# A minibinder against a STAS/SEC14 domain protein

## The starting design and its footprint

The starting design is a 70-residue helical minibinder: PPSDEQLKEFLMEVLDQLLKEHGGEEDEDDLSYEELRDYAENNEKVQALFEKRGFSIDDPRIISFLKAIS

Its target is a STAS/SEC14 domain-containing protein from Sandaracinus amylolyticus: MEPSSRNMAMGRITGLPGGRELVVAMHTTLPPSEEEWNAWVALLEERSRAVDWDLERIGNLAITDGGAPDMTQRAPVNALIAQGRTYPNVALVTVSTVVRTVARAFTLFNPRFAVFVPGHIGDALAWLGVEPGNEGAILDALVDIERDTLGPGRVATLGAIRRALR

This is the structural model for those sequences.
Amino acid sequence: MEPSSRNMAMGRITGLPGGRELVVAMHTTLPPSEEEWNAWVALLEERSRAVDWDLERIGNLAITDGGAPDMTQRAPVNALIAQGRTYPNVALVTVSTVVRTVARAFTLFNPRFAVFVPGHIGDALAWLGVEPGNEGAILDALVDIERDTLGPGRVATLGAIRRALR
Amino acid sequence: PPSDEQLKEFLMEVLDQLLKEHGGEEDEDDLSYEELRDYAENNEKVQALFEKRGFSIDDPRIISFLKAIS
């Protein structure tokens, strides 16, 4: 499948200290297709089961240029989180001012949800429980996730994160 | 009278419309309360939601919410 026809990439970042893993959702300016979003929900459920619903052990890192799920798409994710023995921390990083404004509404309703500008990627990773010093490895993994699904340079927010880290 | 939960769902509908229409736009500064209010007052789809659900943009809970996210 050609990268230019995809709106969303996803993946895992493992090998982090403390047995913690990150699940990553990465969006262009366009909303995910139904197939892309269903794959994300399946990944999230698989990982939730793998940690025996101790969802605090999974950091959720979302990176977007504006693409996001709608209310219908959010419902199955909310249902998975509701099954948790604990609650996951979610960090949303974006260049979009509109997305940040909408995301602040989510933070009012969910204390585990936080939103960041790309220049504050260090704070986003800290929110997810990532120890300082792992930023380079995480960036390398994010670049691979983008390249493997979307092609390089497709997500401006990732480019901004790269600049903020160097 | 609409419950706090019904109000939250309504506000998320409004914000989903904003996200759909403008989410891919970049700007230097976050949206102010005045910009959010102007969007809600001047967007035909959003005004239809207010009318359908029976809310007013001058509802103190809506004003507080828009200020909190701005």
């Amino acid at each position: 499948m050609e990268p230019s026809s995809r709106n969303m990439a996803m993946g895992r970042i493992t090998g982090l200290p403390g047995g913690r893993e990150l699940v990553v959702a990465m969006h262009t300016t366009l909303p995910p297709s139904e197939e892309e979003w269903n794959a994300w929900v399946a990944l999230l459920e698989e990982r939730s089961r793998a940690v025996d619903w101790d969802l605090e052990r999974i950091g959720n890192l979302a990176i977007t240029d504006g693409g996001a799920p709608d209310m219908t798409q959010r419902a199955p994710v909310n249902a998975l989180i509701a099954q948790g023995r604990t609650y996951p921390n979610v960090a949303l990083v974006t260049v979009s001012t509109v997305v940040r404004t909408v995301a602040r509404a989510f933070t009012l309703f969910n204390p585990r949800f936080a939103v960041f500008v790309p220049g504050h990627i260090g704070d986003a990773l800290a929110w997810l429980g990532v120890e300082p010093g792992n930023e380079g490895a995480i960036l390398d993994a994010l670049v691979d996730i983008e390249r493997d699904t979307l092609g390089p340079g497709r997500v401006a927010t990732l480019g901004a994160i790269r600049r903020a880290l160097r | 009278p609409p419950s706090d939960e019904q109000l939250k769902e309504f506000l998320m509908e409004v914000l989903d419309q904003l996200l759909k229409e403008h989410g891919g736009e970049e700007d230097e500064d976050d949206l102010s309360y005045e910009e959010l209010r102007d969007y809600a007052e001047n967007n035909e789809k959003v005004q239809a939601l207010f009318e359908k659900r029976g809310f007013s943009i001058d509802d103190p809970r809506i004003i507080s919410f828009l200020k909190a996210i701005s």

Nothing here is measured in the lab: the structures are computed, and each effect is judged from a prediction of the interface.

The binder sits against a largely hydrophobic target helix running from T97 to F109. From binder helix 1, K8, M12, L15, L18, L19 and H22 cover the target's F109, F106, V102, V99, V98 and A68. The binder's D16 forms a salt bridge with target R74 and a hydrogen bond to the backbone of target M71.

The binder loop after helix 1 passes the target's V95, S96 and T97, and its D30 pairs with target R100 and R104. Binder L31 in that loop and L36 in helix 2 meet target T101. From helix 4, F65 and I69 cover the target's T101, R104, A105, L108 and F109.

## Helix 1 and the loop that follows it

The first candidate, H22N, is predicted to destabilize the complex strongly. At the end of binder helix 1, the smaller asparagine still touches target V98 as histidine does, but binder L18 loses its contact with that valine. Binder E25 and D27 meanwhile gain backbone hydrogen bonds to target T97. Poorer cover of V98 may contribute, though the contacts do not explain so large an effect. The starting design stays.

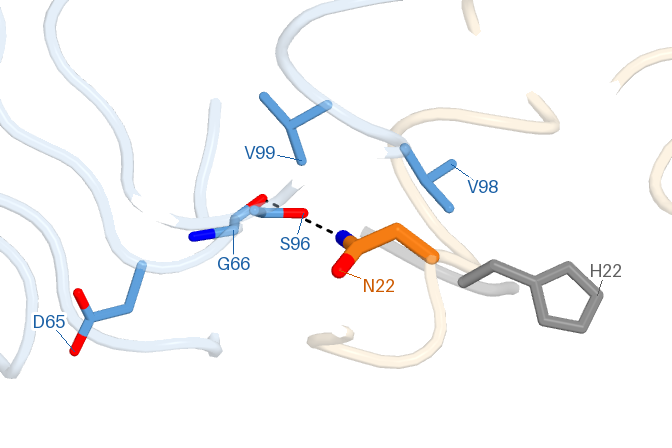
H22N near target S96, V98 and V99, with the old side chain in gray, the new one in orange and target residues in blue. Dashes in these pictures mark polar contacts in a single prediction; a bond that most other predictions lack is treated as absent in the text.

E25M+D27G+I63V is predicted to stabilize the complex and becomes the best design so far. In the binder loop, E25 only grazes the target, whereas M25 lies against target V98 and makes backbone hydrogen bonds with S96 and T97. G27 replaces the aspartate's contact with target T97 by backbone hydrogen bonds to V95, T97 and R100. Binder E28 and D29 add hydrogen bonds of their own, while H22 draws away from V98. Position 63, in helix 4, has no lasting target contact with either side chain. A greasy methionine and a flexible glycine plausibly let the loop settle closer, but no single edit can be credited.

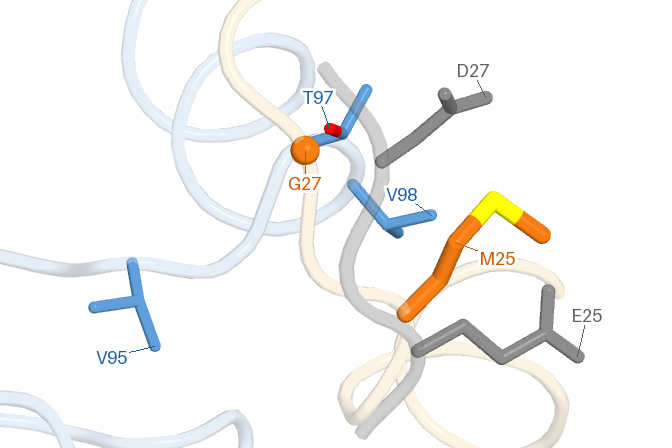
E25M and D27G beside target V95, T97 and V98.

E13Q leaves the predicted stability essentially unchanged and is not kept. Glutamate and glutamine at this helix 1 position both merely brush target M71, so the charge appears to matter little.

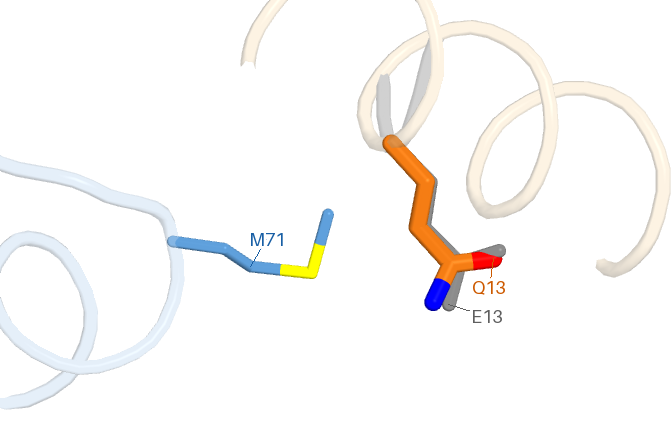
E13Q next to target M71.

With K8T+L19Q+G24S, the prediction is a strongly destabilized complex, and the edits are dropped. Binder T8 keeps the lysine's contact with target F109, Q19 reaches target A68, V99 and V102 as leucine does, and S24 in the loop gains a contact with target T29. The losses lie nearby: binder L18 and M25 both leave target V98, and M25 loses a hydrogen bond to S96. Binder H22 returns to V98 and K20 gains a salt bridge with target D70, apparently without making up the difference.

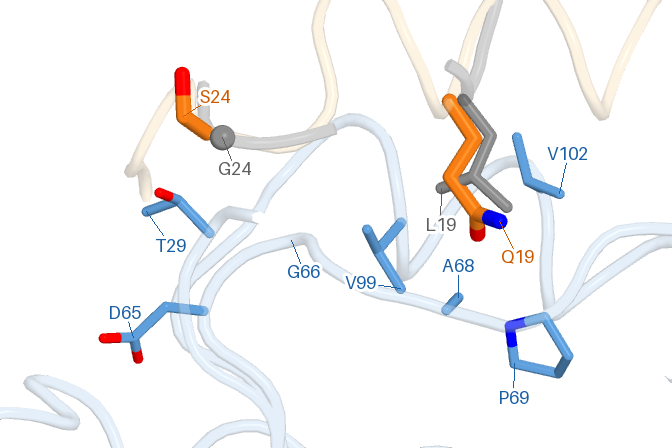
L19Q and G24S among target T29, D65, G66, A68, V99 and V102.

D30N is predicted to stabilize the complex. The loop aspartate forms salt bridges with target R100 and R104, and the neutral asparagine gives up both to rest against T101. Binder M25 gains a contact with target T97, while G27 and L31 each lose one there. Exposed salt bridges often yield little, because the charges must shed water to pair, so a neutral residue may simply fit better here. This candidate is now the best design so far, carrying E25M+D27G+I63V+D30N.

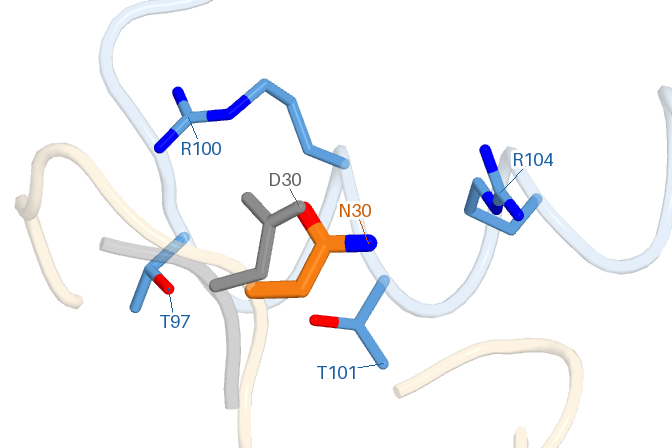
D30N with target T97, R100, T101 and R104.

L19Q on its own makes no appreciable difference to predicted stability and is set aside. Glutamine preserves the binder leucine's contacts with target V99 and V102 and also reaches target A68. Its methylene groups can probably cover the valines while the amide stays at the edge of the patch.

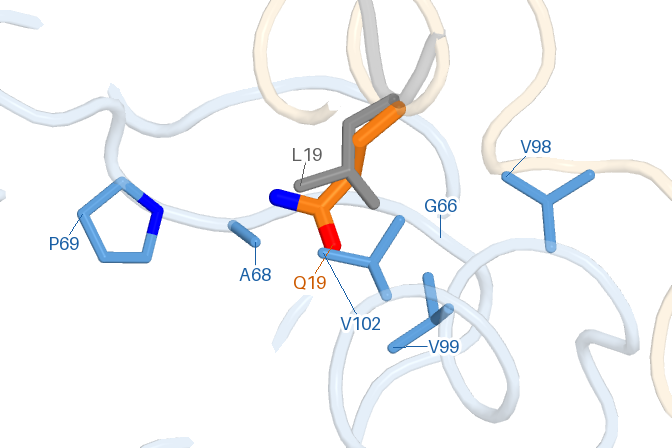
L19Q facing target A68, V99 and V102.

## Helix 2 and the helix 1 face

For L36I, the predicted effect is neutral, so leucine stays. In binder helix 2, L36 sits against target T101, which isoleucine only skims. The two side chains are equally large and hydrophobic, and that may count for more than the direct contact.

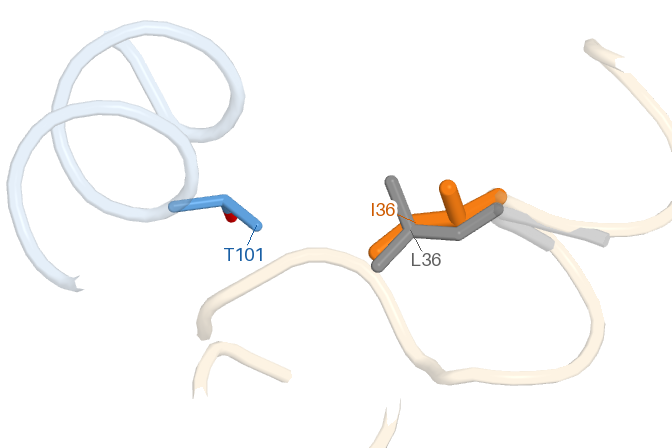
L36I beside target T101.

K8T alone neither stabilizes nor destabilizes the modelled complex, and it is not adopted. Threonine touches target F109 just as lysine does, suggesting that this spot near the start of binder helix 1 needs neither a long side chain nor a positive charge.

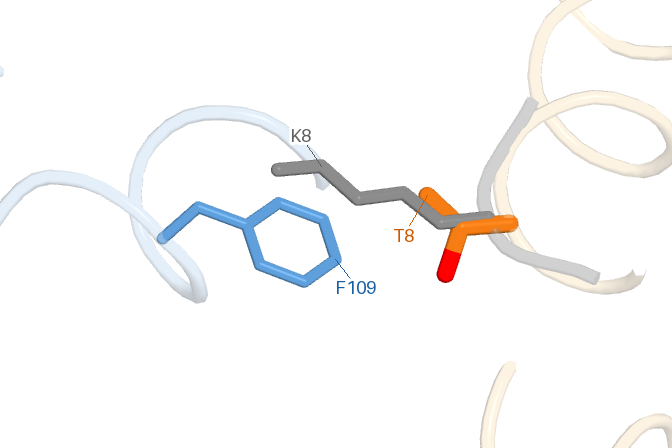
K8T against target F109.

K8Y+D16Q+L36T is predicted to destabilize the complex. Binder Y8 still meets target F109. Q16 lies against target D70 and M71, but it has only a neutral hydrogen bond to R74 in place of the salt bridge, and the hydrogen bond to the M71 backbone is gone. Binder T36 no longer holds target T101, although M12 picks up A105. Losing either the charge pair or the leucine's bulk could be responsible. None of these edits goes forward.

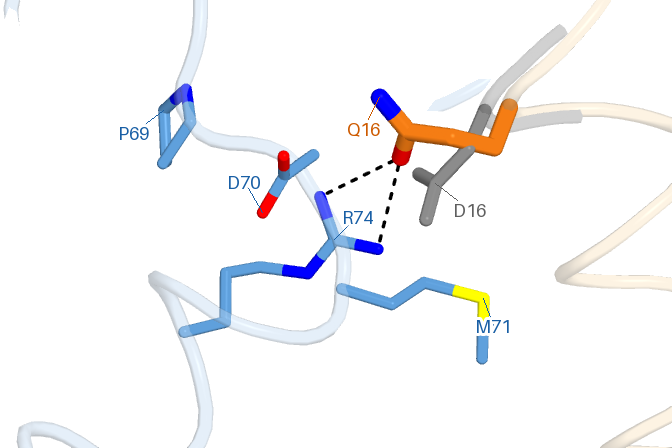
D16Q near target D70, M71 and R74.

## The loop and the helices on either side

H22K+N30D+Y39L also destabilizes the predicted complex and is discarded. Binder K22 contacts target V98 more fully than histidine does, and D30 trades the T101 contact for the former salt bridges with target R100 and R104. In helix 2, where Y39 has no consistent target contact, L39 just reaches V98. Binder L31 gains contacts with target T97, but L18 comes off V98. The outcome fits a preference for asparagine at position 30, though the other edits may share in it.

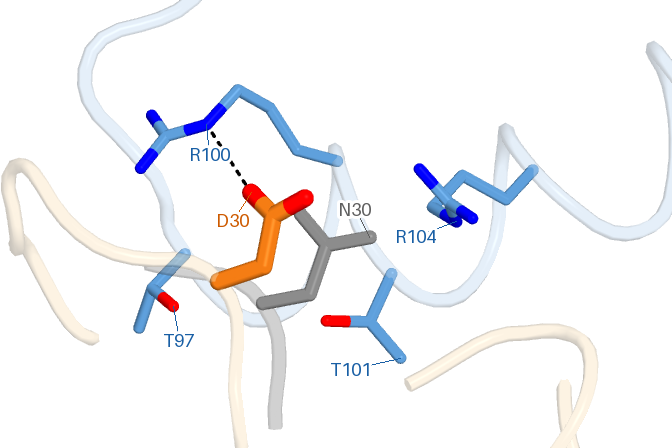
N30D with target T97, R100, T101 and R104.

The model predicts a less stable complex for G24S+N30D+Y39L, leaving the best design so far in place. Binder S24 touches target T29, D30 again pairs with both arginines, and L39 grazes target V98. Binder H22 moves onto V98 as L18 leaves it, and M12 loses target F106. This candidate shares N30D+Y39L with the previous one, so those two edits cannot be separated, but restoring the salt bridges again fails to give a net gain.

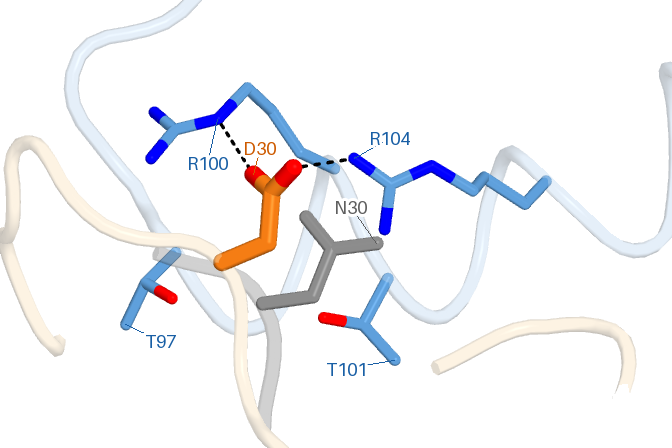
N30D alongside target R100, T101 and R104.

L36S is predicted to destabilize the complex and is not carried forward. Serine keeps only a marginal contact with target T101, and the binder loop adjusts: M25 loses its packing against target T97, while G27 and L31 gain contacts there and N30 reaches R100. Isoleucine also makes little contact with T101 yet is tolerated, so that loss alone is an unlikely explanation. Hydrophobic bulk at position 36 may instead support the binder's own structure behind the loop.

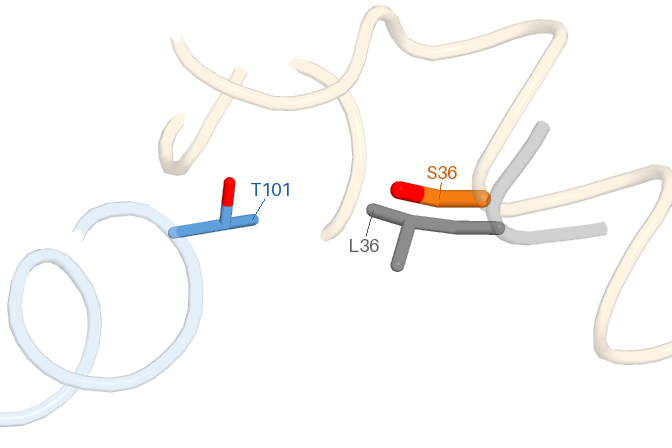
L36S beside target T101.

Tested singly, G24S leaves predicted stability about where it was, and glycine is retained. The binder's glycine lies just within reach of target T29, D65 and G66, while serine makes a firmer contact with T29. There seems to be room for a small side chain but little to gain from it.

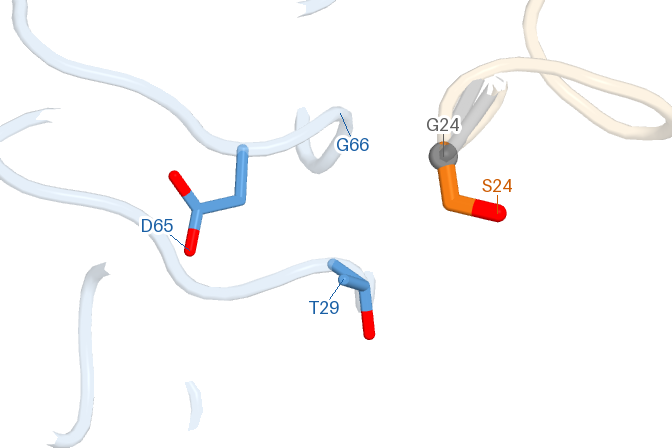
G24S near target T29, D65 and G66.

D29E has no clear predicted effect and is left out. Both residues hydrogen-bond to target T97 through the binder's backbone, which probably explains why an extra methylene in the side chain changes so little.

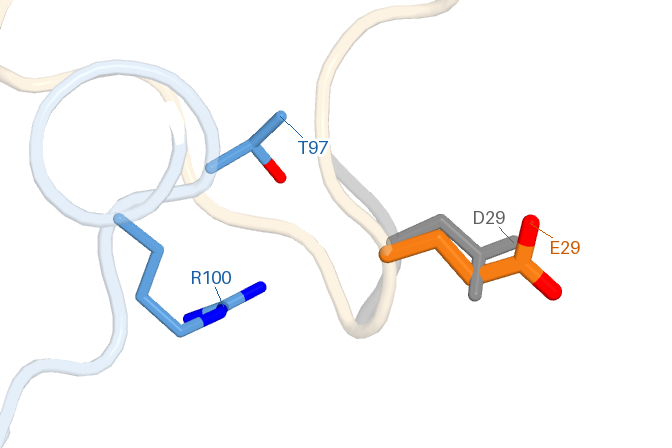
D29E near target T97 and R100.

Predicted stability also holds level with K8I, so lysine remains. Isoleucine contacts target F109 as lysine and threonine do, and making this binder position more hydrophobic brings no evident benefit.

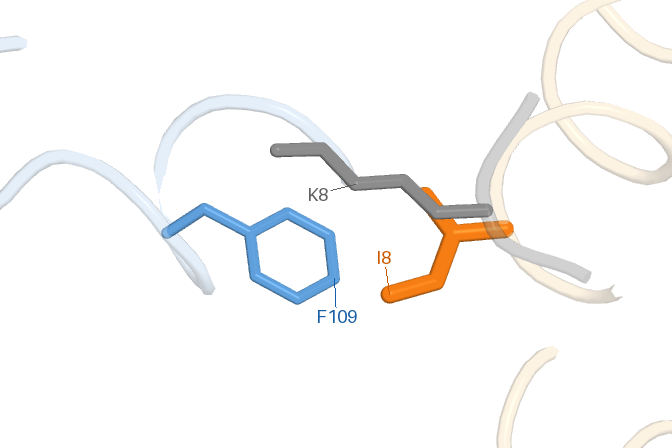
K8I against target F109.

G23I+G27Y+D29N is predicted to destabilize the complex severely and is dropped. In the binder loop, I23 loses the glycine's hydrogen bond to target S96, Y27 loses those to V95 and R100, and N29 loses the one to T97. Binder M25 also gives up its hydrogen bonds with S96 and T97, and L19 leaves target V102. Glycine allows backbone angles and close approaches that bulky residues do not, so replacing two of them is a likely cause, although none of the three edits is tested alone.

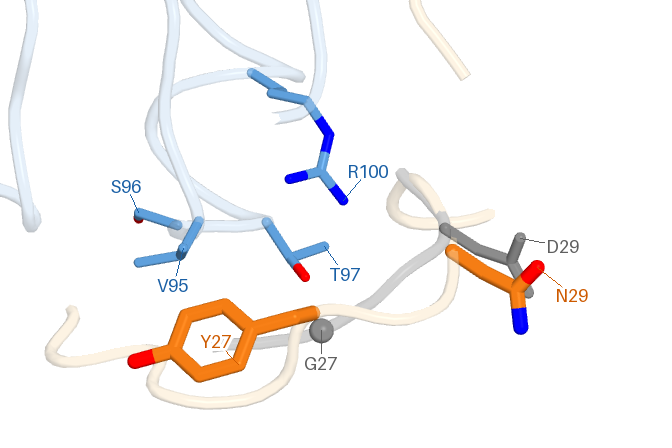
G27Y and D29N along target V95, S96, T97 and R100.

With L19Q+N42S+A68K, the complex is predicted to be about as stable as before, and the edits are not kept. Binder Q19 again covers target A68, V99 and V102. Position 42 in helix 2 stays clear of the target. In helix 4, the binder's A68 has a backbone hydrogen bond to target R104, whereas K68 rests against target L108, in what may be an even exchange.

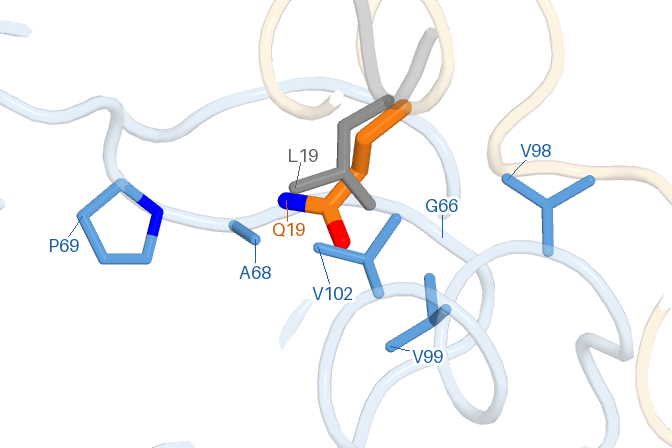
L19Q among target G66, A68, V99 and V102.

L19Q+G24S+D29E likewise produces no real shift in predicted stability and is not adopted. Binder Q19 adds target A68 to its valine contacts, S24 touches target T29, and E29 keeps the backbone hydrogen bond to T97. Binder G27 and L31 gain contacts with T97 as M25 loses one. The tolerance of L19Q+G24S here, and of K8T alone, contrasts with the large loss for K8T+L19Q+G24S. That loss may depend on the full combination or on the D30 present at the time.

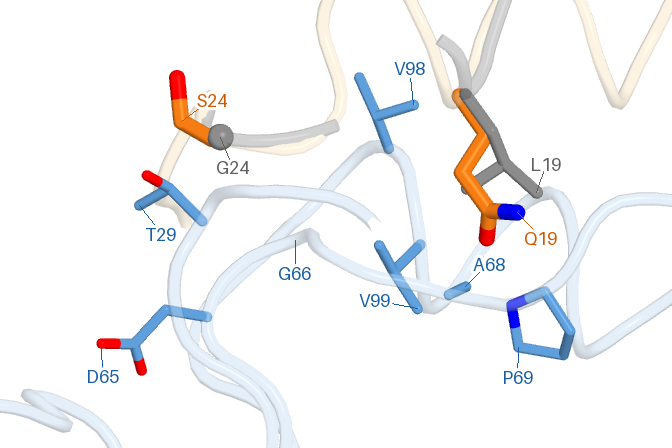
L19Q and G24S with target T29, G66, A68, V98 and V99.

## The whole interface

The best design overall carries E25M+D27G+D30N+I63V: PPSDEQLKEFLMEVLDQLLKEHGGMEGEDNLSYEELRDYAENNEKVQALFEKRGFSIDDPRIVSFLKAIS

It is predicted to form a much more stable complex than the starting design, with a confidently modelled interface.

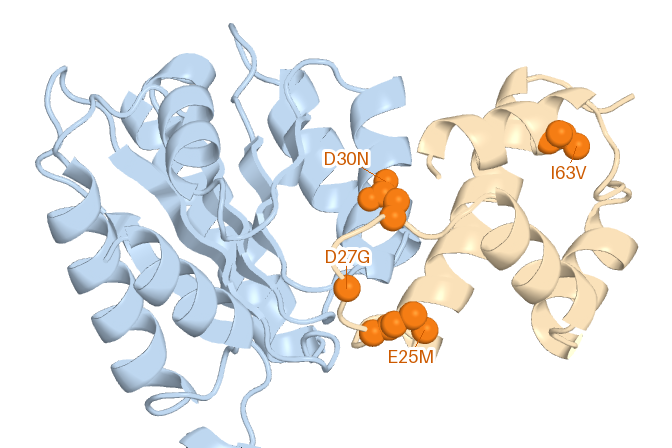
The final complex, with the target in pale blue, the binder in pale orange and the side chains that differ from the start as orange spheres.

The predictions favor hydrophobic cover along the target helix. Binder M12 and L15 meet target F106 and V102, L18, M25 and L31 surround V98, and F65 and I69 cover the stretch from T101 to F109. Most of these positions are not varied, so their role is inferred from contacts. Every candidate in which L18 leaves V98 is predicted to be less stable.

Along target V95 to R100, the predictions favor a close-fitting loop that hydrogen-bonds through its backbone, with glycines at binder positions 23 and 27 and methionine at 25. Neutral asparagine is preferred to aspartate at 30, despite the target's nearby arginines. Position 36 favors a large hydrophobic side chain such as leucine or isoleucine. Aspartate at 16, paired with target R74, is the safer choice, though its replacement is only seen alongside other edits.

Binder positions 8, 13, 19, 24 and 29 accept the single edits tried on the best design at the time, but combinations need their own check. The predictions argue against asparagine at 22, serine at 36, bulky replacements for the glycines at 23 and 27 together, and assuming that an added salt bridge will stabilize the complex.